Engineer: The surface our antibody Fv covers on the tRNA(fMet)-specific endonuclease VapC is a patch of helices and adjoining loops, with both hydrophobic and charged side chains.

The target is: MSPKYMLDTNMCIFLMKNTPKAVVERFSQHFVGEIVMSAITWAELQRGLGIYQSQADFDKLSAVIKVVPFDDKAGEMFGKMMQAGKFKACFDTLIACHALSLGLTIVTNNVDDFEGFGLVIEDWTK

The starting design is: VH: QVQLVQSGAEVKKPGASVKVSCKASGYTFTLGITHWVRQAPGQGLEWMGYINLNDGAIKYAQNFQDRVTMTRDTSISTAYMELSRLRSDDTAVYYCARAKLDPFLFMVFAYWGQGTTVTVSS VL: DIVMSQSPSSLSASVGDRVTITCKSSQSLVLPNGKYNALAWYQQKPGKSPKLLIYWADTLESGVPDRFSGSGSGTDFTLTISSLQPEDFATYYCQQGLSKPTFGQGTKLEIK

Here is the predicted structure of the unmutated complex.
């Protein structure tokens, strides 16, 4: 199954909270393998482990959303985008470049944070 | 809890169409994803597709894609499944179903309508 | 499509018997992190709609008697009824939820 969507960190948090319903239902329409997360998102989520979410929450999340390694192609895209644009070296930029390198649609409720990269962006909260 | 109530039995001739309704009711959650699953006499269950009553998103199983149409009426929380160009092997019980609302449980059908018997005979 | 195969196709048993039904999938049903399986079991009585018994291969649905249990991983799964009751005579289906849902052909459990 080829992936089609990469979720940002907030979308993953919404799924673990099982709310809002719009996000959960839009997610549940898809088959396993269609939706992934970057290892950068996984790293970002780990900062909340044992504080906001349990290990069990993370086990379930990663069961249905594959954690995709940030590889050399993602790193090359990051370098290209940093040279060409006015982007900050932050988690959102790494995630955006990862999605670009794989040809994936980014799913986020923070649309402004992902504009300017040439991504297809969807907001599943609306 | 979630209840799914379907329209009554239908007798059709080959070449006709049938439209089955499925009304959802319950405390918290009537505008979700409604799946359609059929069962021919003495046979197993066959998934036909779904419609999301909130936004109208549709996915059809490939073998029904050219004959099935799924629609909705959100004001009465009702999904419809229409199957056209009926054949005798479309004789089956047609169920609507809903999955548990849990992002980690894909296609786990916890709620089922009572079924609608469609008989296609000449 | 993932093909689901059940064995046996029919089975005769007496009240009180231990019954096992097997289900094999044409592909692994293990989810991406290796910890869960996308496999459900349903019970269907004549003239009735299916009833969910078990999901994730081994998790019992709320309100289902604990004489029902599920086990297995990957491609091989088992539904067990530890002490058969009169109300358990029915047809049982396995179903994968990894992709486009597909069902086993069913196992009819009859009174001996």
């Amino acid at each position: 199954m080829s992936p089609k969507y990469m979720l940002d960190t907030n979308m993953c948090i919404f799924l673990m909270k099982n709310t809002p319903k719009a996000v959960v239902e839009r997610f549940s329409q898809h088959f396993v393998g269609e939706i992934v997360m970057s290892a950068i998102t996984w790293a970002e989520l780990q900062r909340g482990l044992g504080i906001y979410q349990s290990q069990a929450d993370f086990d379930k999340l990663s069961a249905v959303i594959k954690v995709v390694p940030f590889d050399d192609k993602a790193g090359e895209m990051f370098g290209k985008m940093m040279q060409a644009g006015k982007f900050k070296a932050c988690f959102d930029t790494l995630i955006a470049c990862h999605a670009l390198s794989l040809g994936l649609t980014i799913v986020t409720n923070n649309v402004d944070d992902f504009e300017g990269f040439g991504l297809v962006i969807e907001d599943w909260t609306k | 809890q979630v209840q799914l109530v379907q329209s009554g039995a239908e007798v059709k001739k080959p070449g006709a169409s049938v439209k089955v309704s499925c009304k959802a009711s319950g405390y918290t959650f009537t505008l979700g994803i409604t799946h359609w699953v059929r069962q021919a006499p003495g046979q197993g269950l066959e998934w036909m597709g779904y419609i999301n009553l909130n936004d109208g998103a549709i996915k059809y199983a490939q073998n029904f894609q050219d004959r099935v149409t799924m629609t909705r009426d959100t004001s009465i929380s009702t999904a419809y499944m229409e199957l056209s160009r009926l054949r005798s092997d479309d004789t089956a019980v047609y169920y609507c179903a809903r999955a548990k609302l849990d992002p980690f449980l894909f296609m786990v059908f916890a709620y089922w309508g009572q079924g609608t018997t469609v008989t296609v005979s000449s | 499509d993932i093909v689901m195969s059940q064995s046996p196709s029919s089975l005769s048993a007496s009240v009180g018997d231990r019954v096992t039904i097997t289900c094999k999938s044409s592909q692994s049903l293990v989810l991406p992190n290796g910890k869960y399986n996308a496999l459900a079991w349903y019970q269907q009585k004549p003239g009735k709609s299916p009833k969910l018994l078990i999901y994730w291969a081994d998790t019992l649905e709320s309100g289902v008697p604990d004489r029902f249990s599920g086990s297995g991983s990957g491609t091989d799964f088992t539904l067990t009824i530890s002490s058969l009751q009169p109300e358990d005579f029915a047809t049982y289906y396995c179903q994968q939820g990894l992709s486009k849902p597909t069902f086993g052909q069913g196992t009819k459990l009859e009174i001996k």

Analyst: Every structure here, and every verdict on whether a mutation strengthens, weakens or preserves binding, is computed rather than measured. Numbering runs sequentially along each chain, without an antibody scheme. Binder residues are marked heavy or light; all others belong to the target.

Engineer: For the opening round, does heavy N52→R push affinity up or down?

Analyst: Down, and far down, in the prediction. In CDR-H2, heavy N52 hydrogen-bonds to Q29. Arginine keeps that bond but brings its positive charge close to R26, so repulsion is a plausible cause. The backbone hydrogen bond from heavy L101 to N18 also disappears. The starting design stays.

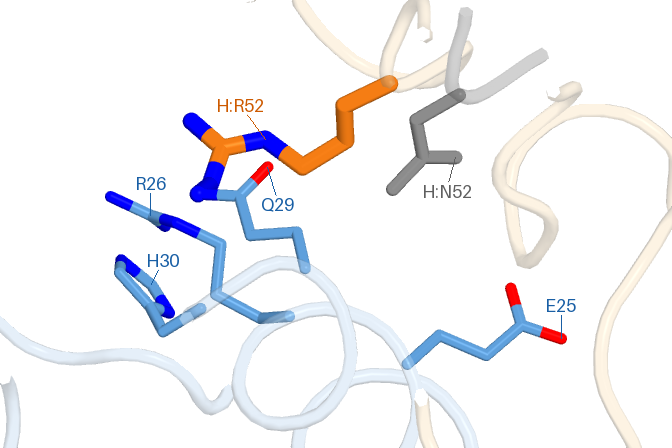
Heavy N52→R beside target E25, R26, Q29 and H30, with the old side chain gray, the new one orange and target residues blue. Each close-up shows one of several predicted models, with close polar atoms joined by dashes; only those that persist from model to model count as bonds in the text.

Engineer: Is heavy N52→G with heavy A99→M an upgrade over the start?

Analyst: Yes, it's a predicted upgrade, and both mutations carry forward. Glycine gives up the hydrogen bond and only grazes Q29. In CDR-H3, methionine just reaches S28, where alanine has no lasting contact. Such faint contacts don't explain the gain, and neither mutation can take the credit alone.

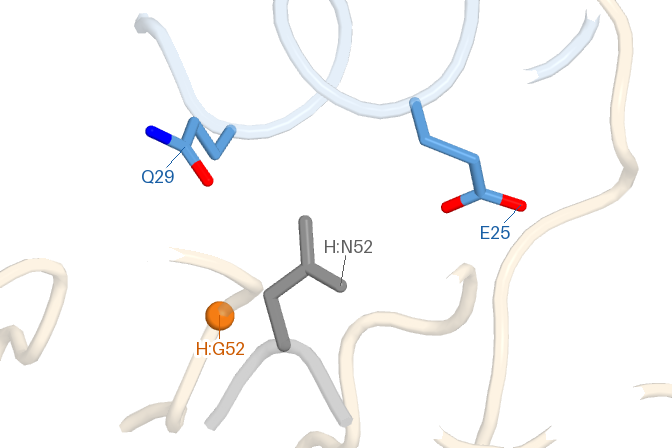
Heavy N52→G, with target E25 and Q29.

Engineer: Does light W56→E improve recognition of the target?

Analyst: No, predicted recognition is essentially unaffected. This CDR-L2 tryptophan rests against K60, and glutamate replaces that packing with a salt bridge. Meanwhile, heavy P103 loses touch with V24 and F27. The charge pair may merely offset the lost packing, so tryptophan stays.

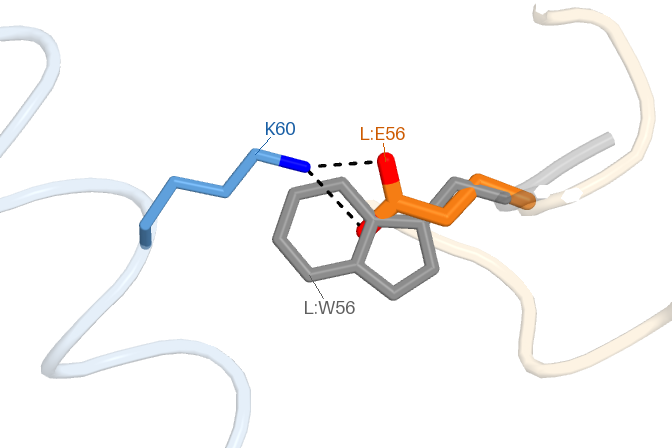
Light W56→E, with target K60.

Engineer: Does the light K35→H variant retain less affinity than the best design so far?

Analyst: No, it is expected to retain about the same. The CDR-L1 lysine forms a salt bridge with D59, whereas histidine forms a hydrogen bond. Light N33 and light Y36 also gain hydrogen bonds to D59, while light L31 leaves A63. Neutral donors seem able to stand in for the charge, but without an advantage, so lysine remains.

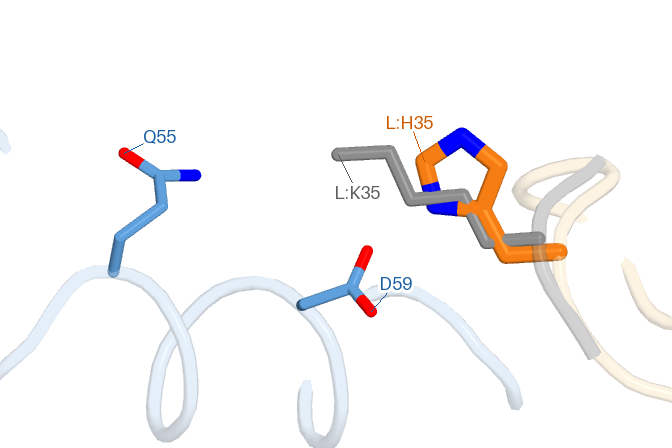
Light K35→H, with target Q55 and D59.

Engineer: Suppose we introduce light K100→P. What happens to binding?

Analyst: It is predicted to improve. Lysine at this CDR-L3 position only brushes F31 in the best design so far, while proline settles against it. A compact, nonpolar ring is probably a better partner for an aromatic side chain than a flexible, charged one is. Proline carries forward.

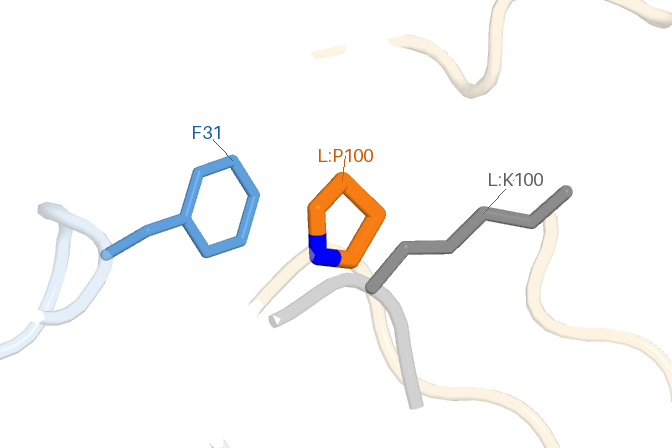
Light K100→P, with target F31.

Engineer: How would you characterise the impact of heavy Y50→V with light N33→Q on the bound state?

Analyst: The modelled bound state is strongly destabilised. Heavy Y50, in CDR-H2, lies against Q29 and hydrogen-bonds to its backbone; valine does neither. Light N33, in CDR-L1, hydrogen-bonds to S62 and the D59 backbone and touches A63, but the longer glutamine merely leans on S62. Neighbouring light-chain contacts with D59 and A63 go too. A new salt bridge from heavy K59 to E34 evidently doesn't compensate, and both mutations are dropped.

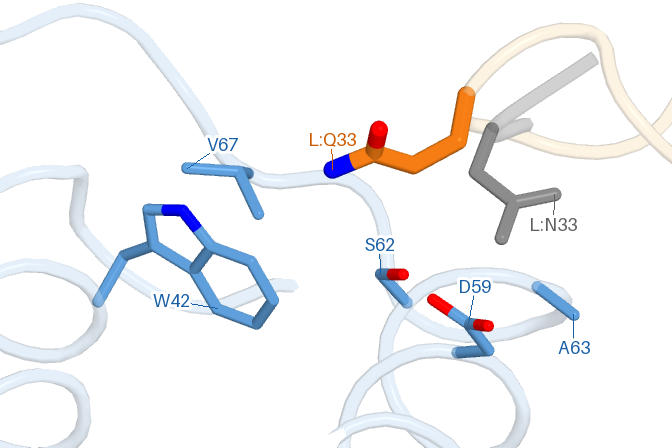
Light N33→Q, with target W42, D59, S62, A63 and V67.

Engineer: What is your view on heavy Y50→S alone: does affinity go up or down?

Analyst: Neither direction, the prediction suggests. Serine also loses the Q29 contacts, and heavy K59 again pairs with E34. Tyrosine stays, but appears replaceable. That points to light N33→Q as the likelier problem in the previous round, although valine and serine need not behave alike.

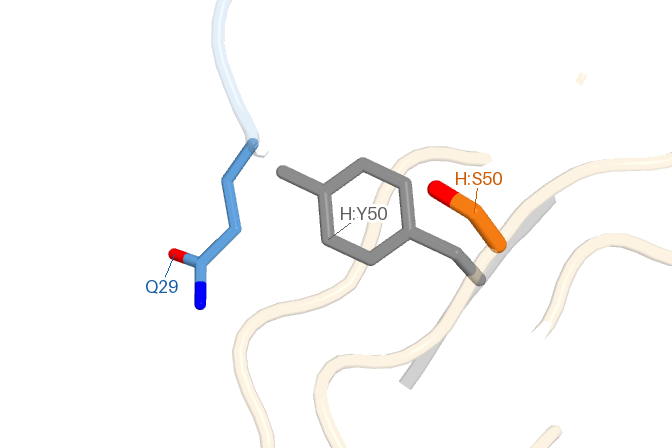
Heavy Y50→S, with target Q29.

Engineer: Is heavy P103→M with light K35→Y an upgrade over the best design so far?

Analyst: No, it's a large predicted downgrade, and neither is kept. Heavy P103, in CDR-H3, nestles against L15, N18, V24 and F27, whereas methionine only skims V64. The loop's contacts shift: heavy F104 leaves M16 and L61, and heavy L105 meets H30 and F31. The light-chain tyrosine touches D59 but cannot form the salt bridge. Since histidine is tolerated there, I suspect the loss of proline's grip on the loop shape, though this round doesn't isolate it.

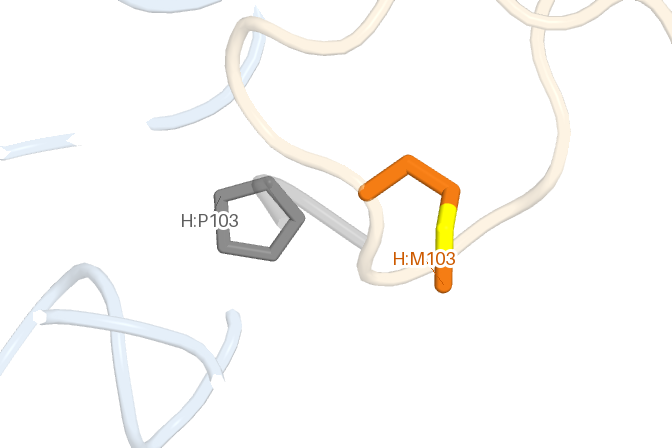
Heavy P103→M, with the old binder laid onto the new pose and no target residue near enough to be drawn.

Engineer: Does heavy Y50→Q with light N33→Y confer better recognition?

Analyst: No, computed recognition worsens sharply. Glutamine preserves the hydrogen bond to the Q29 backbone, but the light-chain tyrosine only rests on S62, without asparagine's bonds to D59 and S62. Both variants that replace light N33 fare badly, which suggests that its short amide fits this spot particularly well. Neither mutation carries forward.

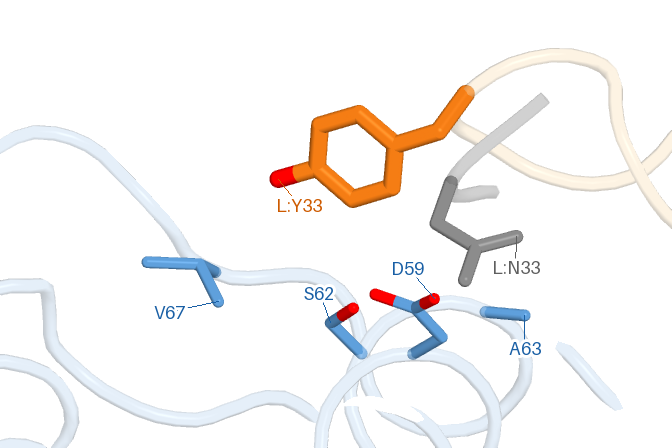
Light N33→Y, with target D59, S62, A63 and V67.

Engineer: Does the heavy F106→I variant retain less affinity than the best design so far?

Analyst: No, it is predicted to hold more. Going into this round, the CDR-H3 phenylalanine contacts S28, F31 and V32. Isoleucine keeps V32 and trades the others for F27 and V64. The smaller, branched side chain may sit more comfortably in that hydrophobic patch. It joins the design.

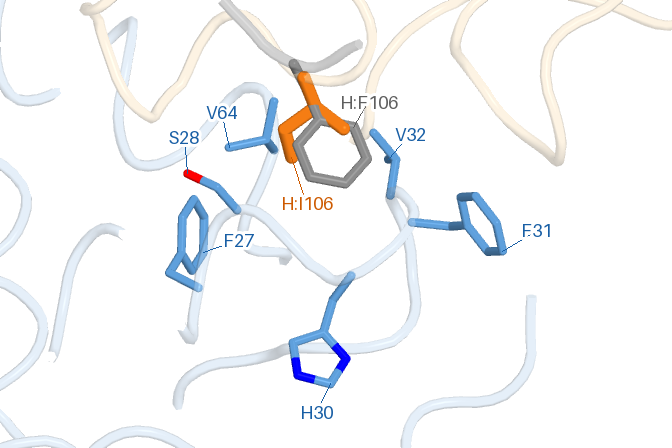
Heavy F106→I, with target F27, S28, H30, F31, V32 and V64.

Engineer: Suppose light P32→G and light L98→F go in together. What happens to binding?

Analyst: It is expected to weaken greatly. Light P32, in CDR-L1, fits against V32, A63, V64 and K66. Glycine replaces all that with a backbone hydrogen bond to A63. In CDR-L3, phenylalanine touches V32 as leucine does. Elsewhere, heavy M99 loses S28 and heavy L101 loses its bond to N18. Lost proline packing and rigidity could explain this, but the bulkier phenylalanine may contribute. Both are set aside.

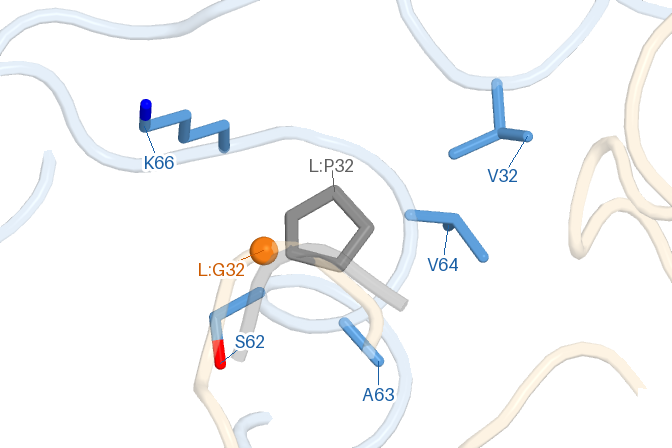
Light P32→G, with target V32, S62, A63, V64 and K66.

Engineer: How does light Y36→F affect the bound state?

Analyst: The modelled bound state is practically unaltered. Either ring at this CDR-L1 position lies against D59 and A63, so the hydroxyl seems to add little. Tyrosine remains.

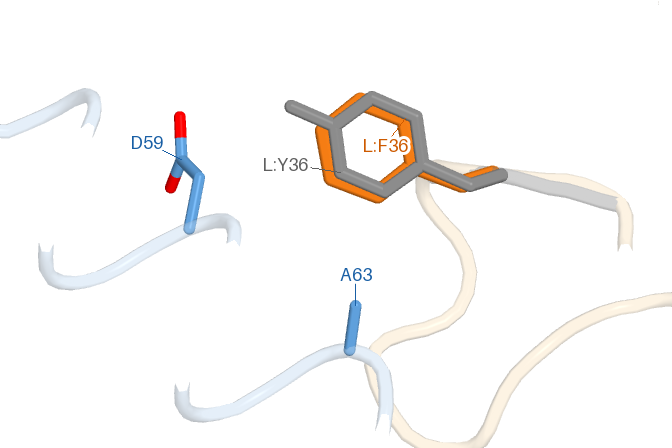
Light Y36→F, with target D59 and A63.

Engineer: Which way does light L31→H push affinity?

Analyst: Steeply down, as computed. This CDR-L1 leucine sits against the nonpolar V32, A63 and V64. With histidine, the binder cannot be placed reliably, so there are no new contacts to trust. A polar ring may be a poor match for that surface, but this is only an inference. Leucine stays.

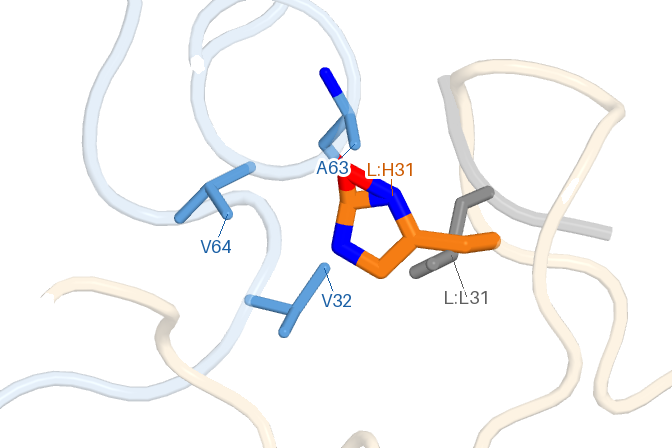
Light L31→H, with target V32, A63 and V64.

Engineer: Is heavy I33→Y with heavy P103→F an upgrade for binding?

Analyst: No, it's a predicted downgrade. In CDR-H1, tyrosine keeps isoleucine's contacts with E25 and Q29 but loses S28. Phenylalanine keeps F27, gives up proline's N18 and V24, and reaches L15, K60, L61 and V64. Its neighbour, heavy F104, loses L15, M16 and V64, so the rings may be competing for one site. The mutations' effects can't be separated, and neither is kept.

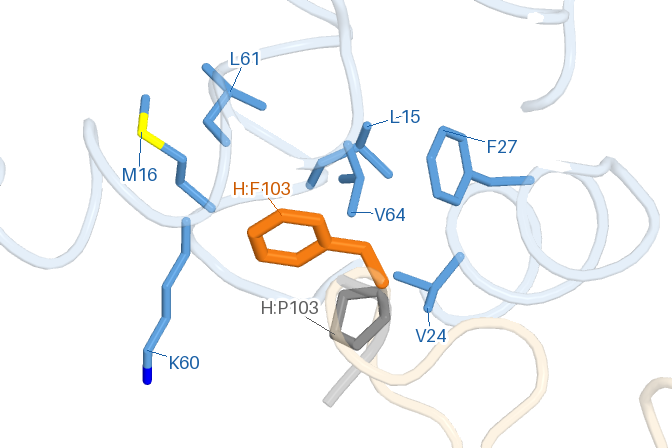
Heavy P103→F, with target L15, M16, V24, F27, K60, L61 and V64.

Engineer: Does heavy D102→Q improve recognition of the target?

Analyst: No, predicted recognition worsens. This CDR-H3 aspartate forms a salt bridge with K60, while neutral glutamine lies against N18 instead. Heavy L101 loses its backbone bond to N18, and heavy P103 comes away from V24 and F27, although heavy L105 gains some packing. The charge pair probably helps position the loop, and aspartate stays.

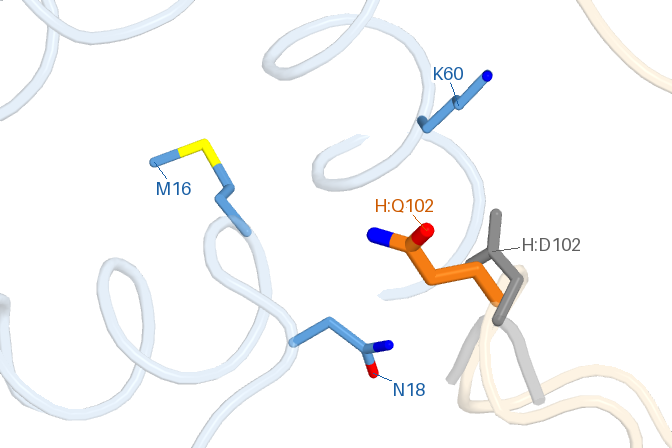
Heavy D102→Q, with target M16, N18 and K60.

Engineer: Does a variant with heavy F29→W and light S99→N retain less affinity than the best design so far?

Analyst: No, its computed affinity is about the same. In CDR-H1, tryptophan keeps phenylalanine's contact with K21 and adds V24. In CDR-L3, asparagine, like serine, hardly reaches M1 and F31. The extra contact brings no evident net benefit, so neither mutation is adopted.

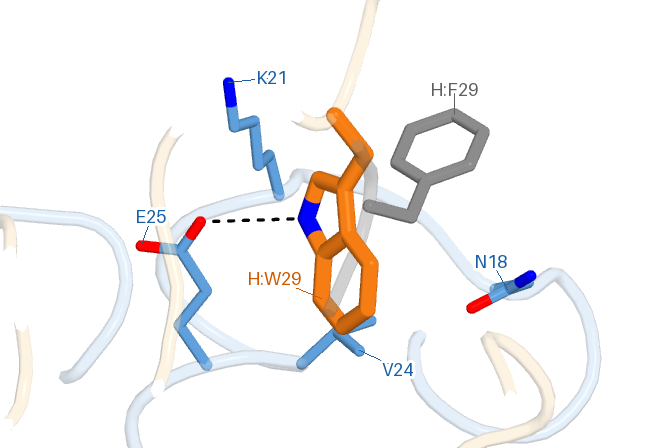
Heavy F29→W, with target N18, K21, V24 and E25.

Engineer: Which design comes out best overall?

Analyst: The one carrying heavy N52→G, heavy A99→M, heavy F106→I and light K100→P. It is predicted to bind far better than the start, and its interface is modelled with confidence.

Its sequence is: VH: QVQLVQSGAEVKKPGASVKVSCKASGYTFTLGITHWVRQAPGQGLEWMGYIGLNDGAIKYAQNFQDRVTMTRDTSISTAYMELSRLRSDDTAVYYCARMKLDPFLIMVFAYWGQGTTVTVSS VL: DIVMSQSPSSLSASVGDRVTITCKSSQSLVLPNGKYNALAWYQQKPGKSPKLLIYWADTLESGVPDRFSGSGSGTDFTLTISSLQPEDFATYYCQQGLSPPTFGQGTKLEIK

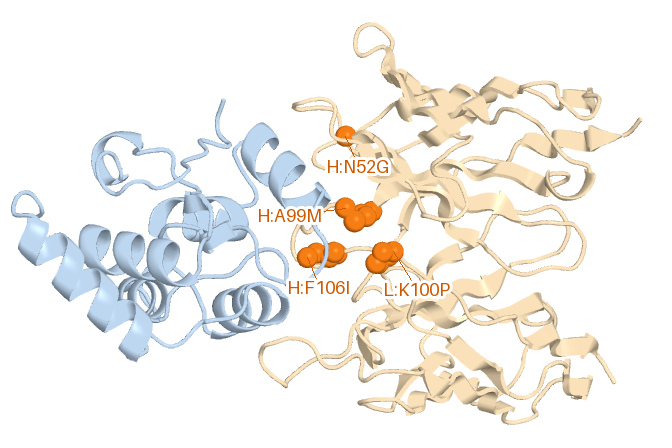
The whole final complex, with the target pale blue, the binder pale orange and side chains that differ from the start as orange spheres.

Engineer: What does this target want from a binder?

Analyst: The predictions favor a hydrophobic centre supplied by CDR-H3: heavy P103 against V24 and F27, heavy F104 reaching L15, M16 and L61, and the branched heavy I106 against F27, V32 and V64. Beside it, they favor nonpolar light L31 and light P32 over V32, A63 and V64, and proline at light 100 against F31. The preferred polar partners are an acid at heavy 102 for K60 and a short amide at light 33 for D59 and S62. Glycine at heavy 52 and methionine at heavy 99 are favored as a pair.

They argue against arginine at heavy 52 near R26, histidine at light 31 and removing the charge at heavy 102. Larger residues at heavy 103 or light 33 and glycine at light 32 also look unfavorable, though that evidence comes only from paired mutations. There is more freedom at heavy 29 and 50 and light 35, 36, 56 and 99, each of which accepts a substitute with little change in predicted binding.